Mutating a nanobody against profilin

The target is profilin from Mortierellaceae.

Target sequence: MTWESQIDELTGTGKVLAAAFYGHKGDILATSPGVTVGPTEVEKLVAAFNDDSDAISNGLYLEGTKFQYINNKDGVLQARDKESKSGMVCVLTKQSILVGFCEDDRIDNCLEAVKKTGDSLRALGK

Starting nanobody, numbered sequentially along the chain: DVQLVESGGGLVQAGGSLGLSCAASGTLSRRHTRGWYRQAPGKQREMVATSSSGGTINYADSAKGRFTISRDNAKNTVYLQMNSLKPEDTAVYYCNYNVQLAKFLKLEYWGQGTQVTVSS

Computed backbone of the complex, before any changes:
Amino acid sequence: MTWESQIDELTGTGKVLAAAFYGHKGDILATSPGVTVGPTEVEKLVAAFNDDSDAISNGLYLEGTKFQYINNKDGVLQARDKESKSGMVCVLTKQSILVGFCEDDRIDNCLEAVKKTGDSLRALGK
Amino acid sequence: DVQLVESGGGLVQAGGSLGLSCAASGTLSRRHTRGWYRQAPGKQREMVATSSSGGTINYADSAKGRFTISRDNAKNTVYLQMNSLKPEDTAVYYCNYNVQLAKFLKLEYWGQGTQVTVSS
């Protein structure tokens, strides 16, 4: 398995429009075309898995788009932006953070696919 | 991964008709704007027709009244019916799907193109 093959599998499900894998410091492991999330923003996403108080208070910013934080339940972070009608679902693994994007009204479907990939990677120690 | 495959191109006499189709595979937003573009030898690629998810249709002046764009969301397909074809319509025709998610994220996909040749 490669990070790129996991992206292709996710976007092939019909549930995830775009996805990316980053290392915990924001280094790019693999991305869908067009996904451009900065290292500082990745670090804030990772930090929310330890302490979500800043995300609750201030939201999560990706390249100037503010996502309203929804929750981080069972190791799966959800956020949405009503203005762009975008949803974001993240899973933290040992080696990476997986970020998946969807339409905000289909975030549950996106969550299902992203969580399945995250669980598989965690089982492999990745 | 999203792949777009055009079909329906070919050789046709001036005054004739062709129907193009473009099927998309992979994850698709219902909010995609779908379109047809063309590129003649030595020219820049130009818009022919677009169909937004909100129902807005735009045509290039050269296509108005002769070409009709339509879509089938269930089949992830966009169509271009071309009537009253002229030699100047000769080009490679490309389909395009795009959607803007968040300001930073534009998902844009192009097909490989299909040749349309209109003989005089």
């Amino acid at each position: 398995m490669t990070w790129e093959s996991q992206i292709d599998e996710l976007t092939g499900t019909g549930k995830v429009l775009a996805a990316a894998f980053y290392g915990h410091k924001g280094d790019i492991l693999a991305t869908s075309p067009g996904v451009t999330v900065g290292p500082t923003e990745v670090e804030k996403l990772v930090a929310a898995f330890n302490d979500d108080s800043d995300a609750i208070s201030n939201g999560l910013y990706l390249e100037g788009t503010k996502f309203q934080y929804i929750n981080n339940k069972d190791g799966v972070l959800q956020a949405r932006d009503k203005e762009s009608k975008s949803g974001m679902v993240c899973v933290l693994t040992k080696q990476s953070i997986l970020v998946g994007f969807c339409e905000d009204d289909r975030i549950d479907n996106c969550l299902e696919a992203v969580k399945k990939t995250g669980d598989s990677l965690r089982a492999l120690g990745k | 991964d999203v792949q777009l495959v055009e079909s329906g191109g070919g050789l046709v006499q001036a005054g004739g008709s062709l129907g193009l189709s473009c099927a998309a595979s992979g994850t698709l937003s219902r909010r995609h704007t779908r379109g047809w573009y063309r590129q003649a030898p030595g020219k820049q690629r130009e818009m022919v027709a677009t169909s937004s998810s909100g129902g807005t249709i735009n045509y290039a002046d050269s296509a108005k009244g002769r070409f009709t764009i339509s879509r089938d969301n269930a089949k992830n397909t966009v169509y271009l019916q071309m009537n009253s074809l002229k030699p100047e319509d000769t080009a490679v025709y490309y389909c395009n799907y795009n959607v803007q998610l968040a300001k930073f994220l534009k998902l844009e996909y192009w097909g490989q193109g299909t040749q349309v040749t209109v003989s005089s």

Every structure described here, and every gain, loss or lack of change, is a computed estimate rather than a measurement.

Trial 1. The starting nanobody is the template, the best design so far. What do Ser29Met and Arg30Ser in its CDR1 loop, with Phe104Tyr and Leu105Phe in CDR3, do?

Prediction: They destabilize the complex. No reliable binding arrangement emerges, so no single mutation can be blamed. The template, which stays, hydrogen-bonds to target Glu103 through Ser29, while Phe104 and Leu105 cover a largely hydrophobic patch around target Phe101.

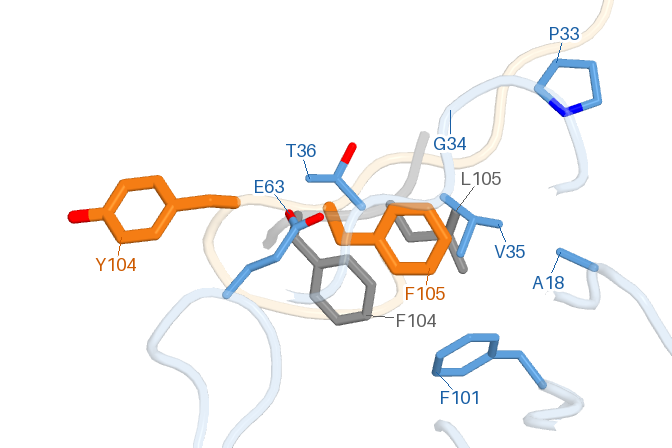
Leu105Phe and Phe104Tyr near target Val35, Glu63 and Phe101, with old side chains gray, new ones orange and target residues blue. Dashes in these pictures mark polar contacts in a single prediction; the text follows the consensus of the predictions, so the two can differ.

Trial 2. What happens with Phe104Trp alone?

Prediction: This mutation destabilizes the complex and is dropped. Phe104 lies against target Leu62, Glu63, Thr65, Phe67 and Phe101. The larger indole may be hard to accommodate in this template, but the model is too uncertain to show why.

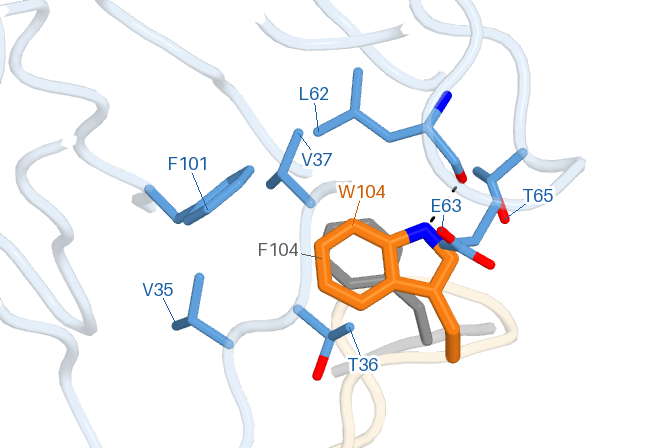
Phe104Trp beside target Leu62, Thr65 and Phe101.

Trial 3. What if Phe104Trp comes with Thr27Asn and Ser29Ala in CDR1?

Prediction: The complex is greatly stabilized, and this design becomes the template. Trp104 keeps to target Leu62, Glu63 and Phe101, trades Thr65 and Phe67 for Val35 and Thr36, and hydrogen-bonds to the Leu62 backbone. Asn27 bonds to the target backbone at Thr11 and Val16, where threonine used Thr11 and Gly14. Ala29 gives up serine's hydrogen bond to target Glu103 but rests against Leu17. Since tryptophan alone fared worse, one or both CDR1 mutations matter, perhaps by letting the two loops settle together.

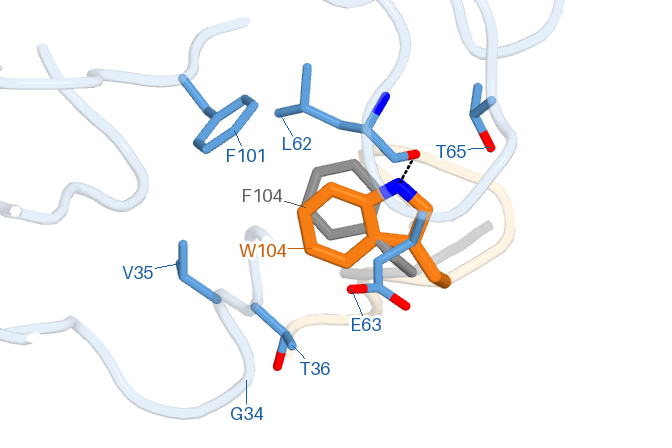
Phe104Trp among target Val35, Thr36, Leu62 and Phe101.

Trial 4. How does Arg30Asp in CDR1 affect the complex?

Prediction: It is strongly destabilizing and is not kept. Arg30 lies against target Arg106 despite their like charges, and its backbone bonds to target Glu103. Aspartate forms a salt bridge with Arg106, but the Glu103 bond goes, as do Asn27's hydrogen bonds and Ala29's contact with target Leu17. In this template, the new charge pair seems to cost CDR1 its wider hold.

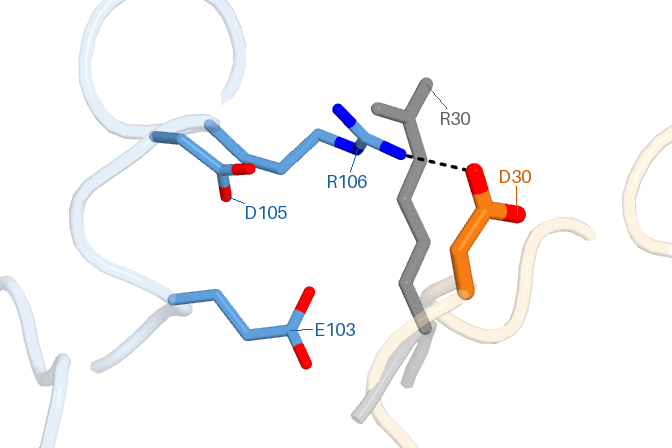
Arg30Asp near target Glu103, Asp105 and Arg106.

Trial 5. What follows from Arg30Ile with Leu105Ile and Leu107Glu in CDR3?

Prediction: A large destabilization follows, leaving the template unchanged. Leu105 ordinarily touches target Gly34, Val35 and Phe101, and Leu107 touches Leu17 and Ala18. A charge against that nonpolar surface could be costly, though the mutant has no dependable placement and the three effects cannot be separated.

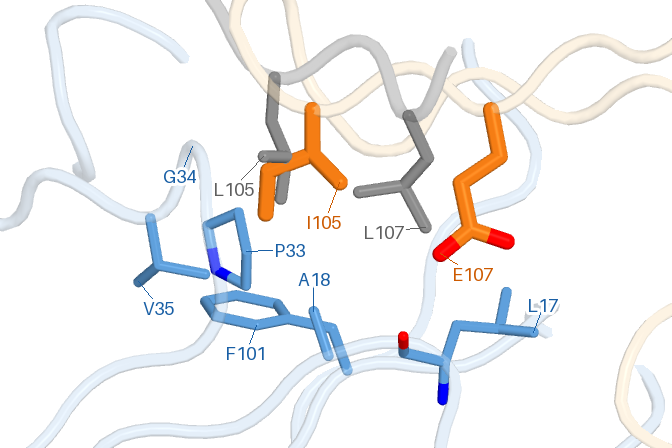
Leu105Ile and Leu107Glu near target Leu17, Ala18, Val35 and Phe101.

Trial 6. How do Asn27Thr, Arg30Ser, Trp104Phe and Leu105Phe fare together?

Prediction: They sharply destabilize the complex and are discarded. The set replaces Asn27 and Trp104, which both hydrogen-bond to the target backbone, and enlarges the side chain facing target Val35. Any of this might contribute, but the new contacts cannot be modelled with confidence.

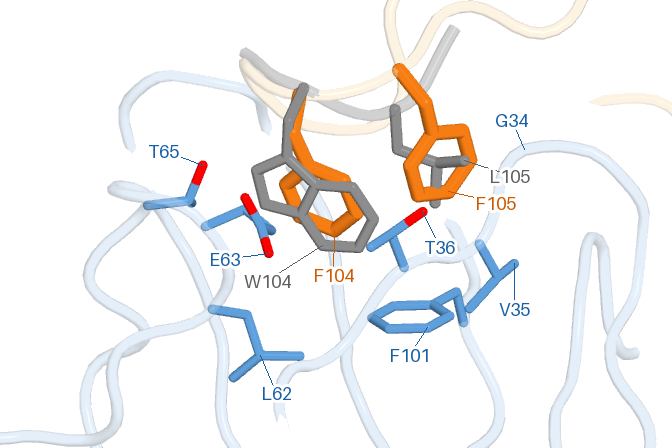
Trp104Phe and Leu105Phe beside target Val35, Leu62 and Phe101.

Trial 7. What is the effect of Asn98Ser in CDR3?

Prediction: The complex is destabilized, so Asn98 stays. Neither side chain makes lasting contact with profilin. A salt bridge from nanobody Lys103 to target Glu83 disappears, which suggests a shift in the loop, but the contacts give no clear cause.

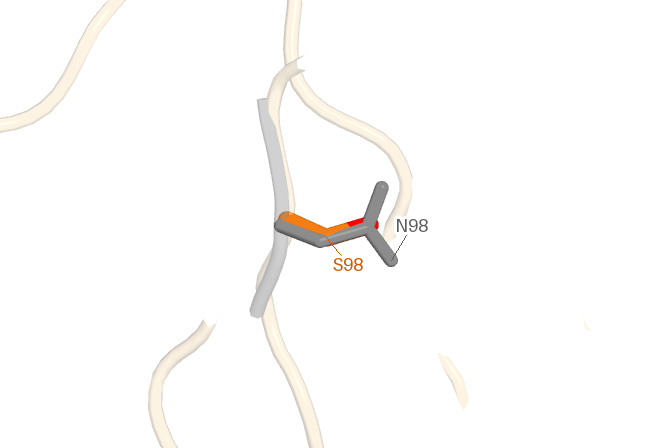
Asn98Ser, with no target residue close enough to draw.

Trial 8. What about Ser52Thr in CDR2?

Prediction: Stability is essentially unchanged, and the template keeps serine. Neither residue steadily touches the target, so the added methyl group probably has little to gain or disturb.

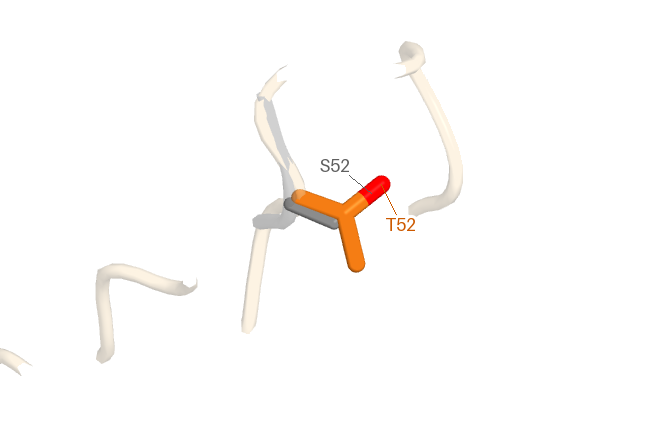
Ser52Thr, with no target residue within drawing range.

Trial 9. What does Lys103Gly in CDR3 do?

Prediction: It stabilizes the complex and is carried forward. The salt bridge to target Glu83 is lost, and glycine only grazes Ser84. Nanobody Leu101 also loses backbone bonds to target Ser84 and Ser86. In exchange, nanobody Ala102 gains a backbone bond to target Thr65 and contact with Phe67, while the backbone of nanobody Leu28 bonds to target Arg106. Glycine's flexibility may let the loop seat better. Losing that salt bridge is therefore unlikely to explain trial 7 by itself.

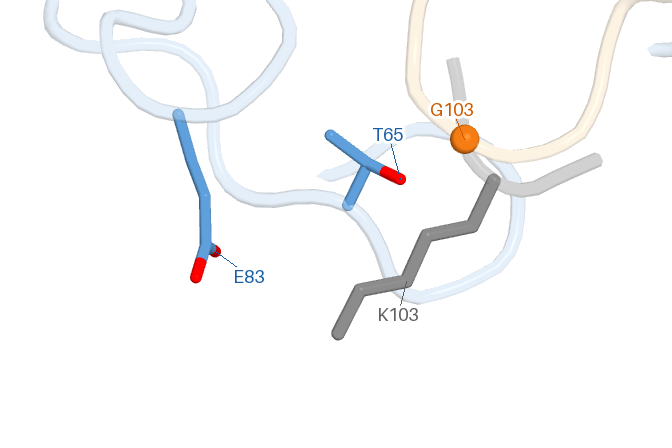
Lys103Gly near target Thr65 and Glu83.

Trial 10. What results from Arg30Asp, His32Asn and Arg34Met in CDR1, plus Lys106Val in CDR3?

Prediction: Together they stabilize the complex, giving a new template. Asp30 exchanges arginine's salt bridge to target Asp105 for one to Arg106. This time its backbone bond to target Glu103 survives, although its charge sits near both acidic residues, and nanobody Leu28 loses its bond to Arg106. The other three positions make no steady target contact before or after. The contrast with trial 4 suggests that Asp30 depends on its surroundings, now including Gly103, and no one mutation can take the credit.

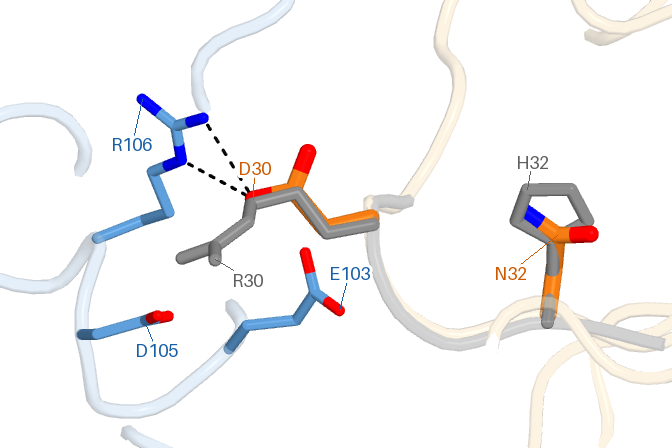
Arg30Asp and His32Asn, with target Glu103, Asp105 and Arg106.

Trial 11. How does the complex respond to Leu101Thr, Gly103Asn and Leu105Val, all in CDR3?

Prediction: It is markedly destabilized, and the template stands. The leucines contact target Leu17 and the patch around Phe101, respectively. Shorter side chains may fall short of these surfaces, and asparagine may restrict the loop, but there is no trustworthy structure to check this against.

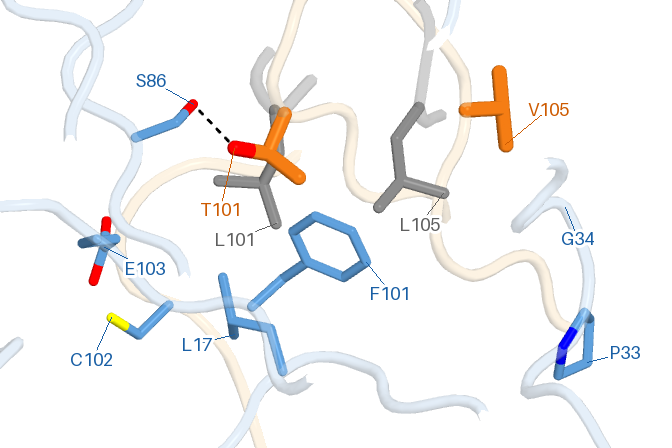
Leu105Val and Leu101Thr near target Leu17, Gly34 and Phe101.

Trial 12. What changes with Arg31Tyr in CDR1?

Prediction: The complex is neither appreciably stabilized nor destabilized, and arginine is retained. Tyrosine loses the salt bridges to target Glu103 and Asp105 but preserves the packing against Lys85 and the backbone bond to Glu103. Those shared contacts may matter more than the charge.

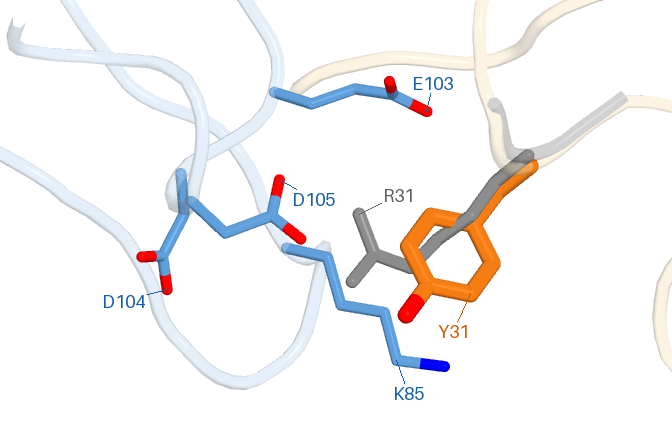
Arg31Tyr beside target Lys85, Glu103 and Asp105.

Trial 13. What do Asp30Ile, Arg31Ile, Ala102Trp and Leu107Val do as a group?

Prediction: They destabilize the complex severely, and none is adopted. Ala102 sits against target Phe67 with its backbone bonded to Thr65, Ser84 and Ser86, so tryptophan may crowd the site. The isoleucines cannot form CDR1's salt bridges, and valine may not reach target Leu17. Without a credible model, these remain possibilities.

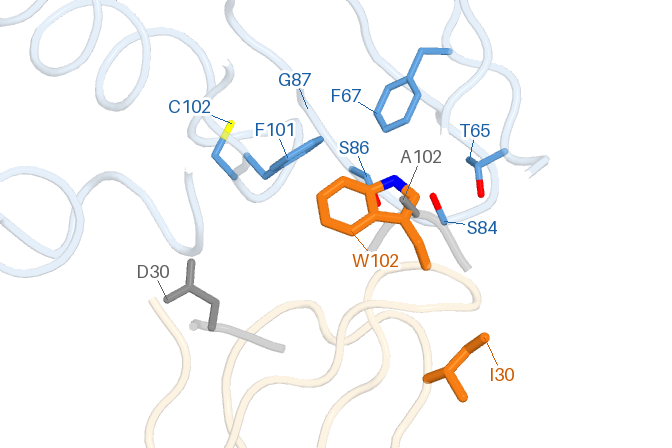
Ala102Trp and Asp30Ile, with target Thr65, Phe67, Ser84 and Ser86.

Trial 14. What is the outcome of Leu28Ala, Asp30Glu, Ala102Asp and Trp104Leu?

Prediction: The complex becomes far less stable, so the template is kept. Leu28 only brushes target Leu17, and glutamate preserves the charge at position 30. Losing Trp104's broad ring or placing a charge beside target Phe67 seems the likelier cause, although the mutant cannot be positioned reliably.

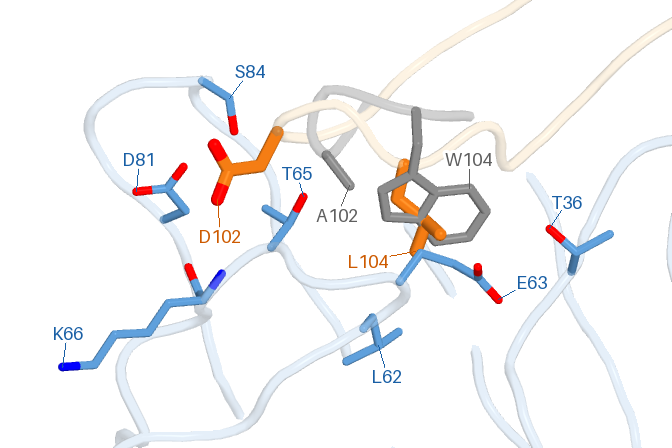
Trp104Leu and Ala102Asp near target Leu62, Glu63, Thr65 and Asp81.

Trial 15. What happens with Asp30Asn, Arg31Gly and Ala102Gly?

Prediction: These mutations heavily destabilize the complex and are set aside. They remove CDR1's charge pairs and the side chains that meet target Lys85 and Phe67, and the glycines may loosen both loops. No convincing arrangement is found to distinguish these explanations.

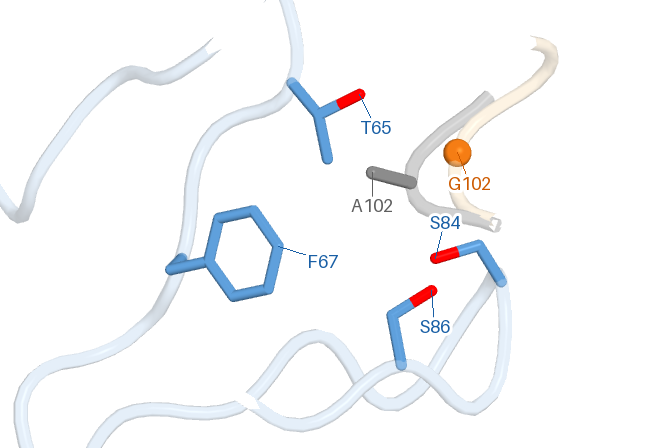
Ala102Gly beside target Thr65, Phe67, Ser84 and Ser86.

The best design is the template from trial 10, predicted to form a much more stable complex than the starting nanobody. It carries Thr27Asn, Ser29Ala, Arg30Asp, His32Asn, Arg34Met, Lys103Gly, Phe104Trp and Lys106Val.

Final sequence: DVQLVESGGGLVQAGGSLGLSCAASGNLADRNTMGWYRQAPGKQREMVATSSSGGTINYADSAKGRFTISRDNAKNTVYLQMNSLKPEDTAVYYCNYNVQLAGWLVLEYWGQGTQVTVSS

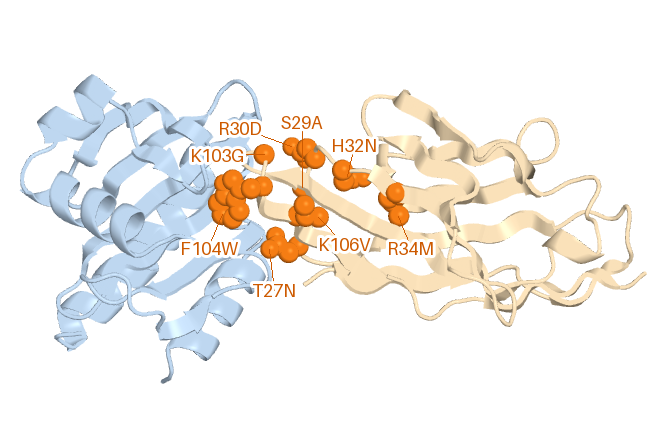
The whole final complex, with profilin pale blue, the nanobody pale orange and side chains that differ from the start as orange spheres.

Against this profilin, the predictions favor a hydrophobic CDR3: Trp104 and Leu105 over the patch around target Val35 and Phe101, and Leu101 and Leu107 against target Leu17. Small Ala102 and flexible Gly103 accompany backbone bonding to target Thr65, Ser84 and Ser86, and Asn98 is preferred to serine despite making no steady contact.

In CDR1, they favor polar Asn27 bonding to the target backbone, small Ala29 against target Leu17, and a large residue at 31, arginine or tyrosine, against target Lys85. Asp30 pairs with target Arg106, but both it and Trp104 appear in improved designs only alongside other mutations.

The predictions argue against shrinking or charging the hydrophobic CDR3 residues and against crowding position 102, though that evidence comes from combined mutations with uncertain structures. They also discourage gaining a salt bridge at the expense of a loop's backbone hydrogen bonds and packing.